Scientist: The target is a gamma-glutamylcyclotransferase AIG2-like domain-containing protein from Flexistipes.

Target sequence: MGNQRMNFIDKIFFYGSLKSDGPFYSMYAKNVLFKNRAYTYGRMAMYKGTFPALLEDKDSVVYGELITVFNVRDVLLVLDNVEKYLDRVSQTVWVLPSNGDDSANKEPKEVTAWVYIYKGDMSYISYLDMQEWDNKQLKL

Starting minibinder: MTLKELLDKLAPKIEGLKPDQKNAARHGVLRVYHFLKKDGKTDEEIERAAEEAVDYMVNYFNSR

Computed backbone of the complex, before any changes:
């Protein structure tokens, strides 16, 4: 009975390169349990015109994917390495309902998820007008 | 040094990976390159950091 139980967050919100349509999917694909469309507060931007970054912003929303994983600690270790130039924070994410035939009055569910946020030098940032990134433009 | 030159230099290290894993490794190099290049790091510093990122990812993929 004396086991320590810690609340943990097994959900990660991806808005940019880490989304399932992006180049890093193979790093966590085997751990994916669920993928949902979602949004969170933030402002979409580009880091020096090279790749998307999310800025803190209470007055804007960004759309992306909420990915639920097993072994989240292992997943976060590898993703933190990829995203070592950003800060991982936890924040509220709203999971969008499957809107097809059901009901117009369904409300998005609130969850807490990990998000990678850019908090570096703002002189490297160009703001984007879009609220949802598409990785088809990322090519080497 | 260009991104292409850096990727070509590191290509032997990822040769044994599956195609999607190679793609992840190459994009990892791209992130290192652009962050450090714009931060004014030398070509030698960039190459070293990119090699470390590749080594980490290769080890990760091989341990799964």
């Amino acid at each position: 009975m004396g086991n320590q139980r810690m609340n943990f967050i097994d959900k990660i919100f991806f808005y940019g390169s880490l989304k399932s349509d992006g180049p890093f999917y193979s790093m966590y694909a085997k751990n994916v349990l669920f993928k949902n469309r979602a949004y969170t507060y933030g402002r979409m931007a580009m880091y020096k015109g090279t790749f998307p970054a999310l800025l803190e912003d209470k007055d804007s929303v960004v759309y992306g994917e909420l990915i639920t994983v097993f072994n989240v600690r292992d997943v976060l270790l590898v993703l933190d390495n990829v995203e070592k130039y950003l800060d991982r924070v936890s924040q509220t994410v709203w999971v969008l309902p499957s809107n097809g035939d059901d009901s117009a009055n369904k409300e998005p569910k609130e969850v807490t998820a990990w998000v990678y946020i850019y908090k570096g030098d703002m002189s490297y940032i160009s703001y984007l007008d879009m609220q949802e990134w598409d990785n088809k433009q990322l090519k080497l | 040094m260009t991104l292409k030159e850096l990727l070509d230099k590191l290509a032997p290290k990822i040769e044994g990976l599956k195609p999607d894993q190679k793609n992840a490794a190459r994009h990892g190099v791209l992130r290192v390159y652009h962050f450090l290049k714009k931060d004014g790091k030398t070509d030698e510093e960039i190459e070293r950091a990119a090699e470390e990122a590749v080594d980490y990812m290769v080890n990760y993929f091989n341990s799964r």

All structures and binding changes here are computed predictions, with no measurement to confirm them.

What does L3G+R26L+Y60Q do to the binder in the first trial?

Colleague: It is predicted to weaken binding greatly. In the starting design, L3 grazes target L140, R26 rests against it, and Y60 contacts target M27 and V78 while hydrogen-bonding to the M27 backbone. The variant cannot be placed reliably, and no single substitution can be blamed. The start remains the working design.

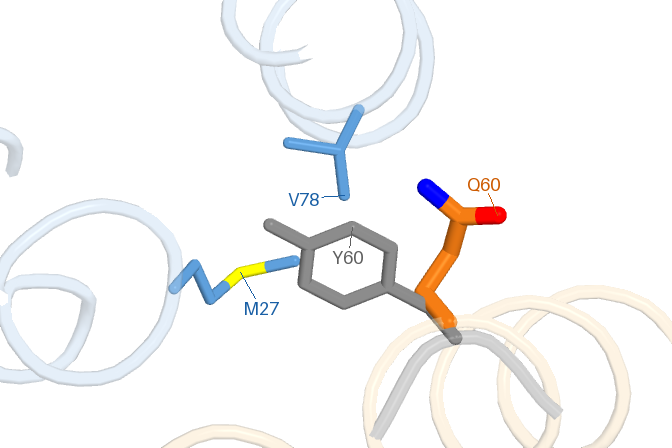
Y60Q overlaid on the earlier pose near target M27 and V78, with the old side chain gray, the new one orange and target residues blue. Dashes in these pictures mark polar contacts in a single prediction; the discussion ignores those that don't recur across predictions.

Scientist: What about V32L+Y60I?

Colleague: This too is predicted to bind far worse, with no dependable pose. Binder V32 only brushes target Y85 beforehand. Isoleucine at 60 is hydrophobic but lacks tyrosine's ring and hydrogen-bond donor, which may matter, though V32L could contribute.

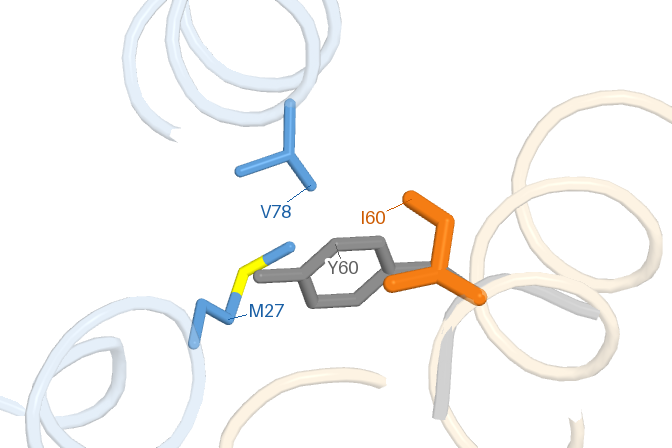
Y60I overlaid on the earlier pose, beside target M27 and V78.

Scientist: And D39E+Y60F?

Colleague: Predicted binding is again much weaker, and the placement is uncertain. D39E lengthens a side chain that just reaches target Y124. Y60F keeps the ring but removes the hydroxyl, suggesting that the bond to the target's M27 backbone matters, although this trial doesn't isolate it.

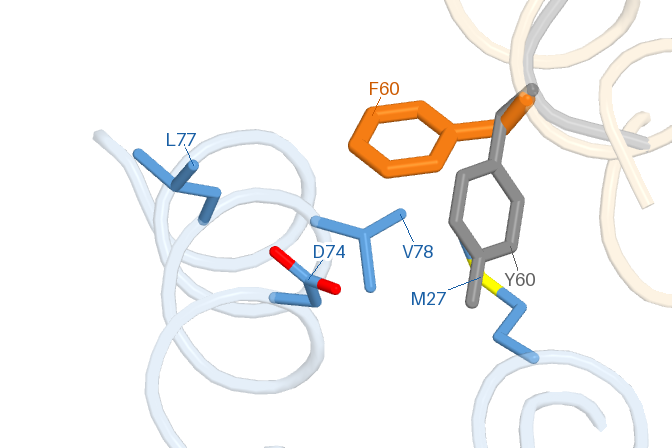
Y60F overlaid on the earlier pose, with target M27, D74, L77 and V78.

Scientist: How does A53Q fare alone?

Colleague: It is predicted to strengthen binding greatly and becomes the working design. A53, on binder helix 3, has no persistent target contact, whereas glutamine's longer side chain hydrogen-bonds to target N81 and K84. Those bonds probably explain the gain. Elsewhere, binder M57 picks up target F24, and binder D20 loses its backbone hydrogen bond to target S26.

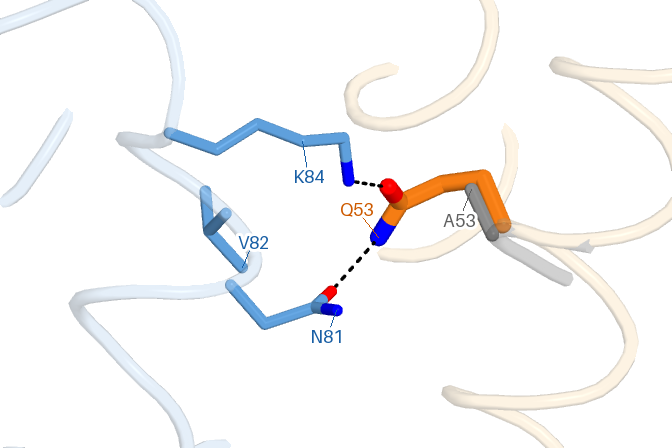
A53Q with target N81, V82 and K84.

Scientist: What happens on adding F35A+Y56F+Y60H?

Colleague: The variant is predicted to bind better, and all three are carried forward. On helix 2, A35 gives up the ring's contacts with target Y47 and F51, keeps Y85 and gains a backbone hydrogen bond to K48. Binder F56 still lies against target V78 and N81. H60 preserves tyrosine's contacts, including the backbone bond, so position 60 may need both a ring and a donor.

Binder D39 also gains a salt bridge to target K48, and binder R31 bonds to the target's V82 backbone, while binder L30 and R64 lose target F51 and K30, respectively. The credit can't be assigned to one substitution.

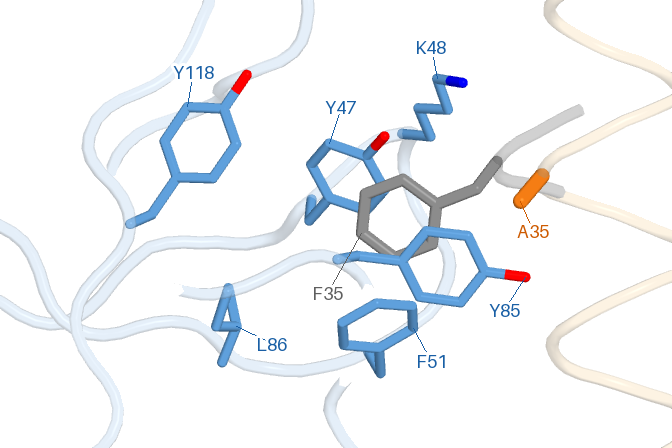
F35A with target Y47, K48, F51 and Y85.

Scientist: What does Q53H do?

Colleague: It is predicted to weaken binding sharply. Histidine keeps the hydrogen bond to target N81 but loses the one to K84. Its rigid ring probably cannot serve both partners as glutamine's flexible amide-bearing chain does.

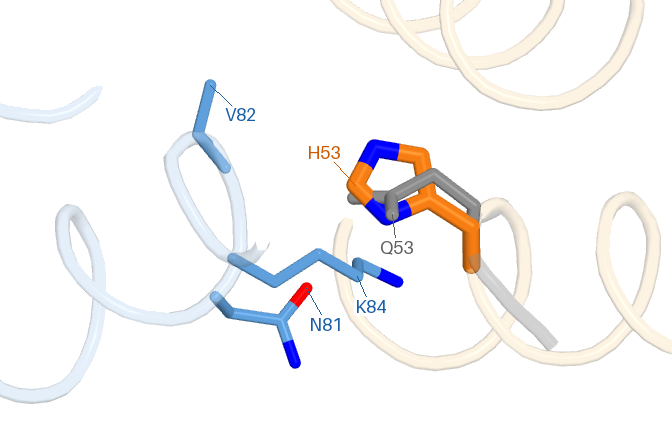
Q53H beside target N81, V82 and K84.

Scientist: And F61R?

Colleague: That variant is predicted to bind worse. Binder F61 covers target S26 and M27, while arginine retains only M27. Binder A24 gains contact with target M27, but binder H60 loses both its packing and its hydrogen bond there. A flexible, charged side chain seems to unsettle this nonpolar patch.

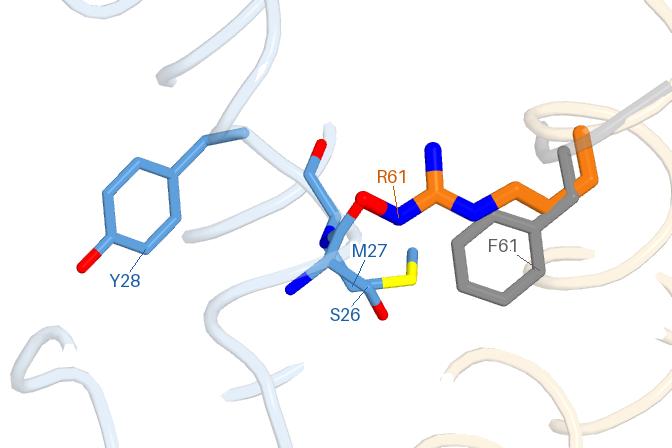
F61R with target S26, M27 and Y28.

Scientist: How about R31T+F61H?

Colleague: Predicted binding is far weaker. Binder R31 forms a salt bridge with target E83, hydrogen-bonds to S17 and the V82 backbone, and lies against F24 and F51. The short threonine reaches only target Y85, and H61 makes no lasting contact. The binder shifts, bringing its N23 onto target P23 and F24. Losing arginine's network is a plausible cause, but F61H may share the blame.

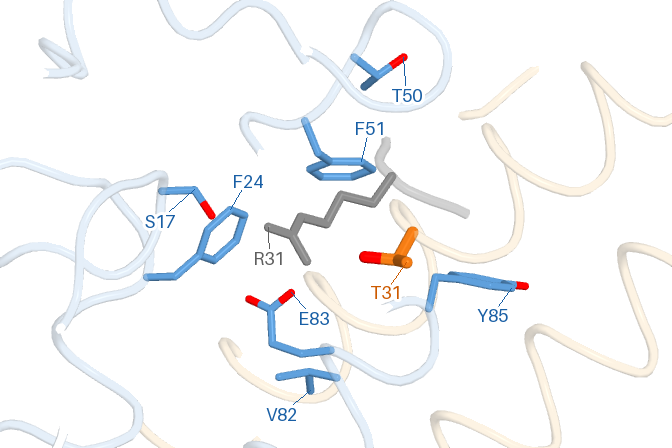
R31T with target S17, F24, F51, V82, E83 and Y85.

Scientist: What comes of K38A+R64Q?

Colleague: The pair is predicted to strengthen binding and joins the working design. A38 keeps lysine's contact with target K48, and Q64 settles against target K30, where R64 has no stable partner. Both remove positive charge near a target lysine, so reduced repulsion could contribute at either site.

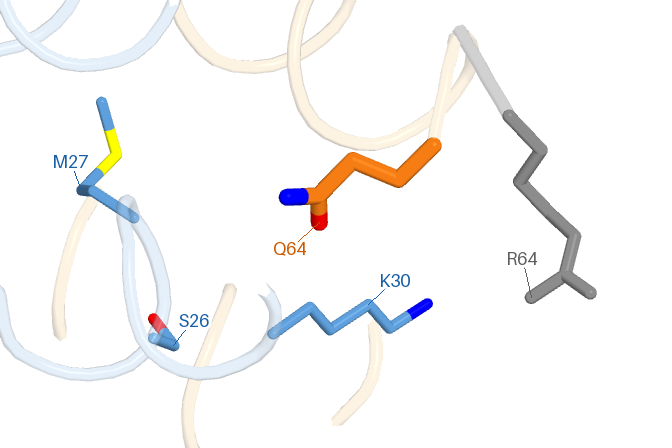
R64Q with target S26, M27 and K30.

Scientist: And A35S+F56S on that background?

Colleague: It is predicted to bind much worse. S35 still hydrogen-bonds to target K48 and touches Y85, but S56 loses the ring's packing against target V78 and only skims N81. The pose moves and new contacts form, while binder A24 leaves target F24 and binder D20 leaves target S26, to which it is again bonded in the working design. The missing ring is the likelier cause, though it isn't tested alone.

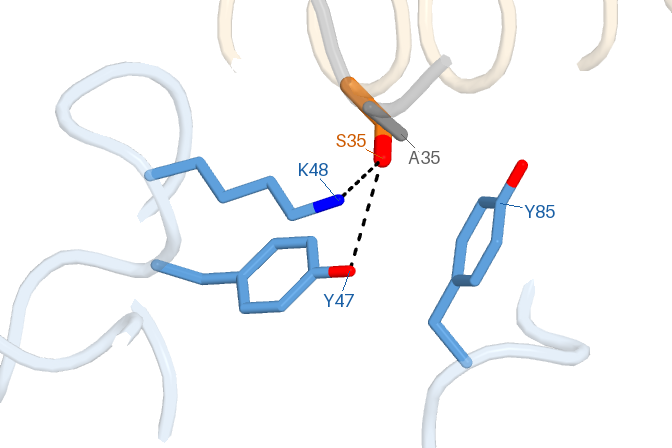
A35S with target Y47, K48 and Y85.

Scientist: What about N23E+A24L+L30E?

Colleague: These are predicted to weaken binding severely, leaving no trustworthy pose. In the working design, N23 grazes target P23 and L140, A24 sits against target F24, and L30 meets target L140. Charges beside nonpolar residues, or extra bulk at 24, could be responsible.

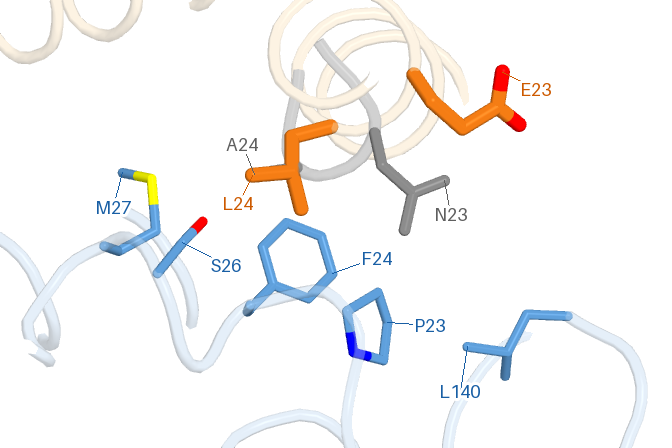
A24L and N23E with target P23, F24, S26, M27 and L140.

Scientist: What does A38E do?

Colleague: Predicted binding is about the same, so A38 stays. Glutamate keeps the contact with target K48 and adds Y124, but no salt bridge appears. A nearby opposite charge doesn't guarantee a gain.

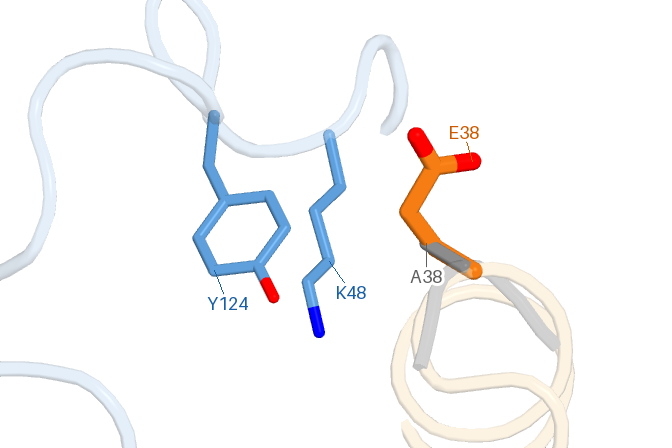
A38E beside target K48 and Y124.

Scientist: How does H27R+R31S+F61L fare?

Colleague: It is predicted to bind far worse and has no reliable placement. It replaces the H27 ring lying against target P23, F24, L138 and L140, the R31 side chain with its polar network, and the F61 ring over target S26 and M27. Their effects can't be separated, but serine, like threonine, seems too short to stand in for arginine.

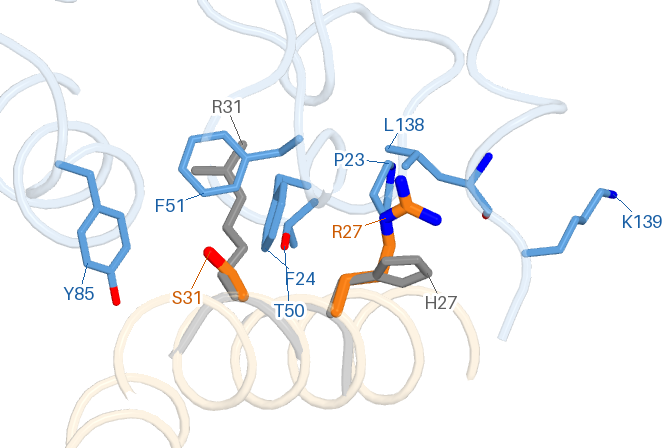
R31S and H27R overlaid on the earlier pose, near target P23, F24, F51, Y85 and L138.

Scientist: And A24E+Q64N?

Colleague: Binding is predicted to weaken greatly. E24 keeps target F24 and adds contacts with P23 and S26, including hydrogen bonds to S26. N64 trades packing for a backbone hydrogen bond to target K30. However, binder D20 loses its hold on target S26, and binder R31 loses its bond to target V82. The new contacts may come at the expense of more useful ones.

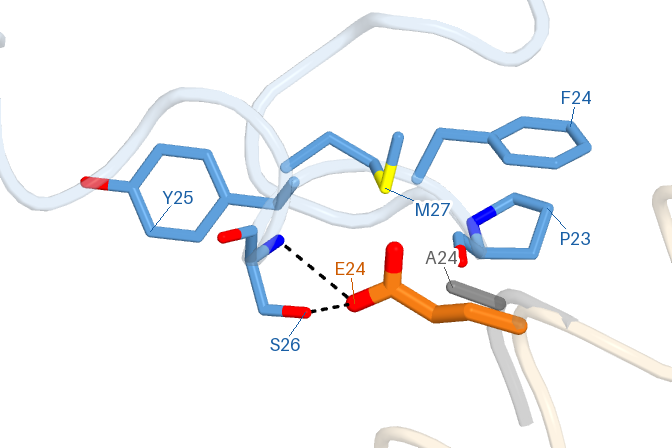
A24E with target P23, F24, Y25, S26 and M27.

Scientist: What about L30F?

Colleague: It leaves predicted binding essentially unchanged, so L30 is kept. The ring retains target L140 and reaches T50, while binder R26 loses its contact with target L140. The gain and loss may cancel.

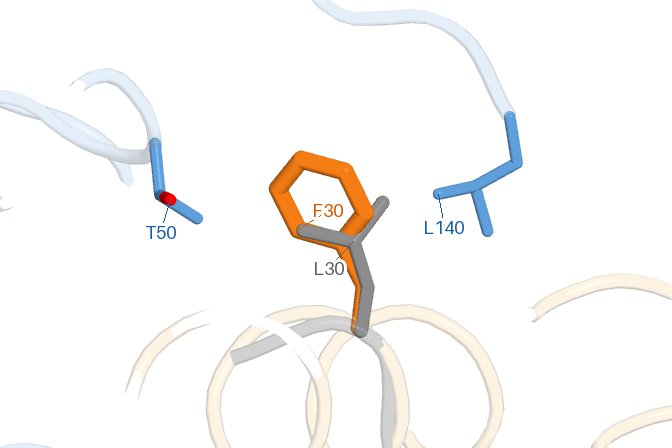
L30F with target T50 and L140.

Scientist: What happens with H27E+Q64R?

Colleague: The variant is predicted to bind worse. E27 keeps target P23 and F24 but loses L138 and L140, and R64 only brushes target K30. A carboxylate probably suits those leucines poorly, and arginine may restore repulsion near the lysine.

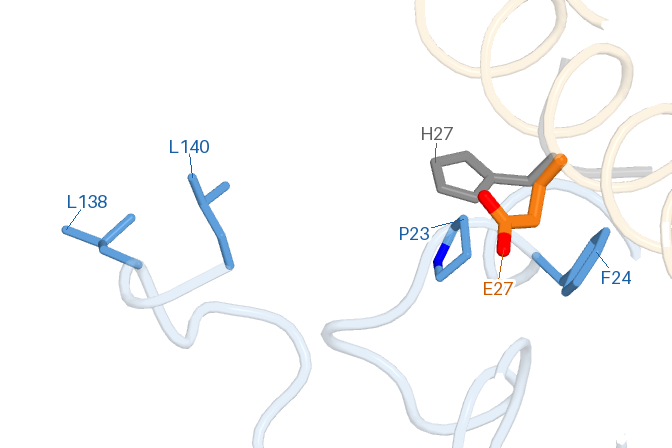
H27E with target P23, F24, L138 and L140.

Scientist: And N23Y+Q53W?

Colleague: They are predicted to weaken binding substantially. Y23 rests on target P23, while W53 exchanges the hydrogen bonds to target N81 and K84 for packing against F24, M27 and V82. Binder D20 and R31 also lose their bonds to target S26 and S17, respectively. Together with Q53H, this suggests that a ring cannot replace glutamine's polar contacts, though N23Y may contribute.

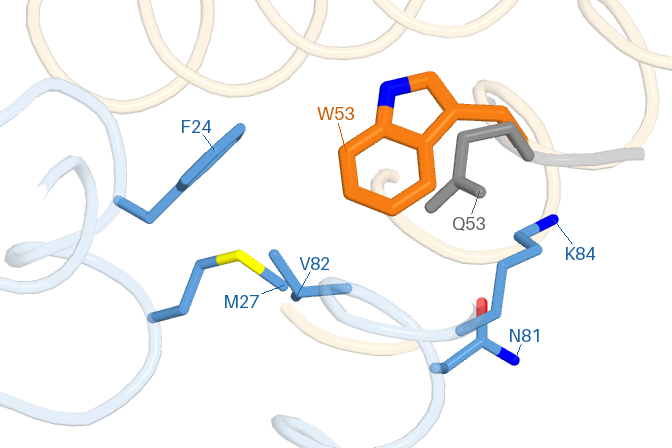
Q53W with target F24, M27, N81, V82 and K84.

Scientist: Which design ranks best overall?

Colleague: The one carrying F35A+K38A+A53Q+Y56F+Y60H+R64Q, which is predicted to bind far better than the start, with a confidently modelled interface.

Its sequence: MTLKELLDKLAPKIEGLKPDQKNAARHGVLRVYHALKADGKTDEEIERAAEEQVDFMVNHFNSQ

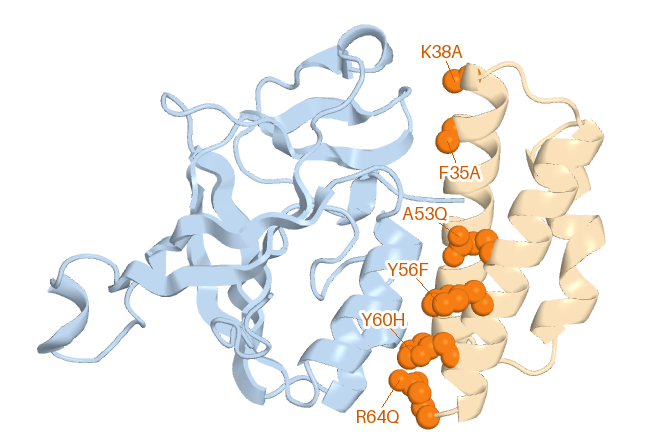
The final complex, with the target pale blue, the binder pale orange and side chains that differ from the start as orange spheres.

Scientist: So what does this target want from a binder?

Colleague: On binder helix 3, the predictions favor glutamine at 53, bonding to target N81 and K84, and phenylalanine at 61 over target S26 and M27. Single substitutions support both. Combined trials suggest an aromatic residue at 56 against target V78, and a ring with a donor at 60, histidine or tyrosine, for the target's M27 backbone.

On helix 2, also from combined trials, they favor arginine at 31 to reach target E83, S17 and V82, histidine at 27 against target P23, F24, L138 and L140, and a small residue at 24. Alanine serves at 35, alongside binder D39 pairing with target K48. Position 30 accepts leucine or phenylalanine, 38 accepts alanine or glutamate, and glutamine suits 64.

The predictions argue against positive charge at 61, and more tentatively at 38 and 64. They also disfavor shortening 31 or 56, putting acidic side chains against the target's nonpolar patch around F24 and L140, and adding bulk that gains contacts by displacing existing hydrogen bonds.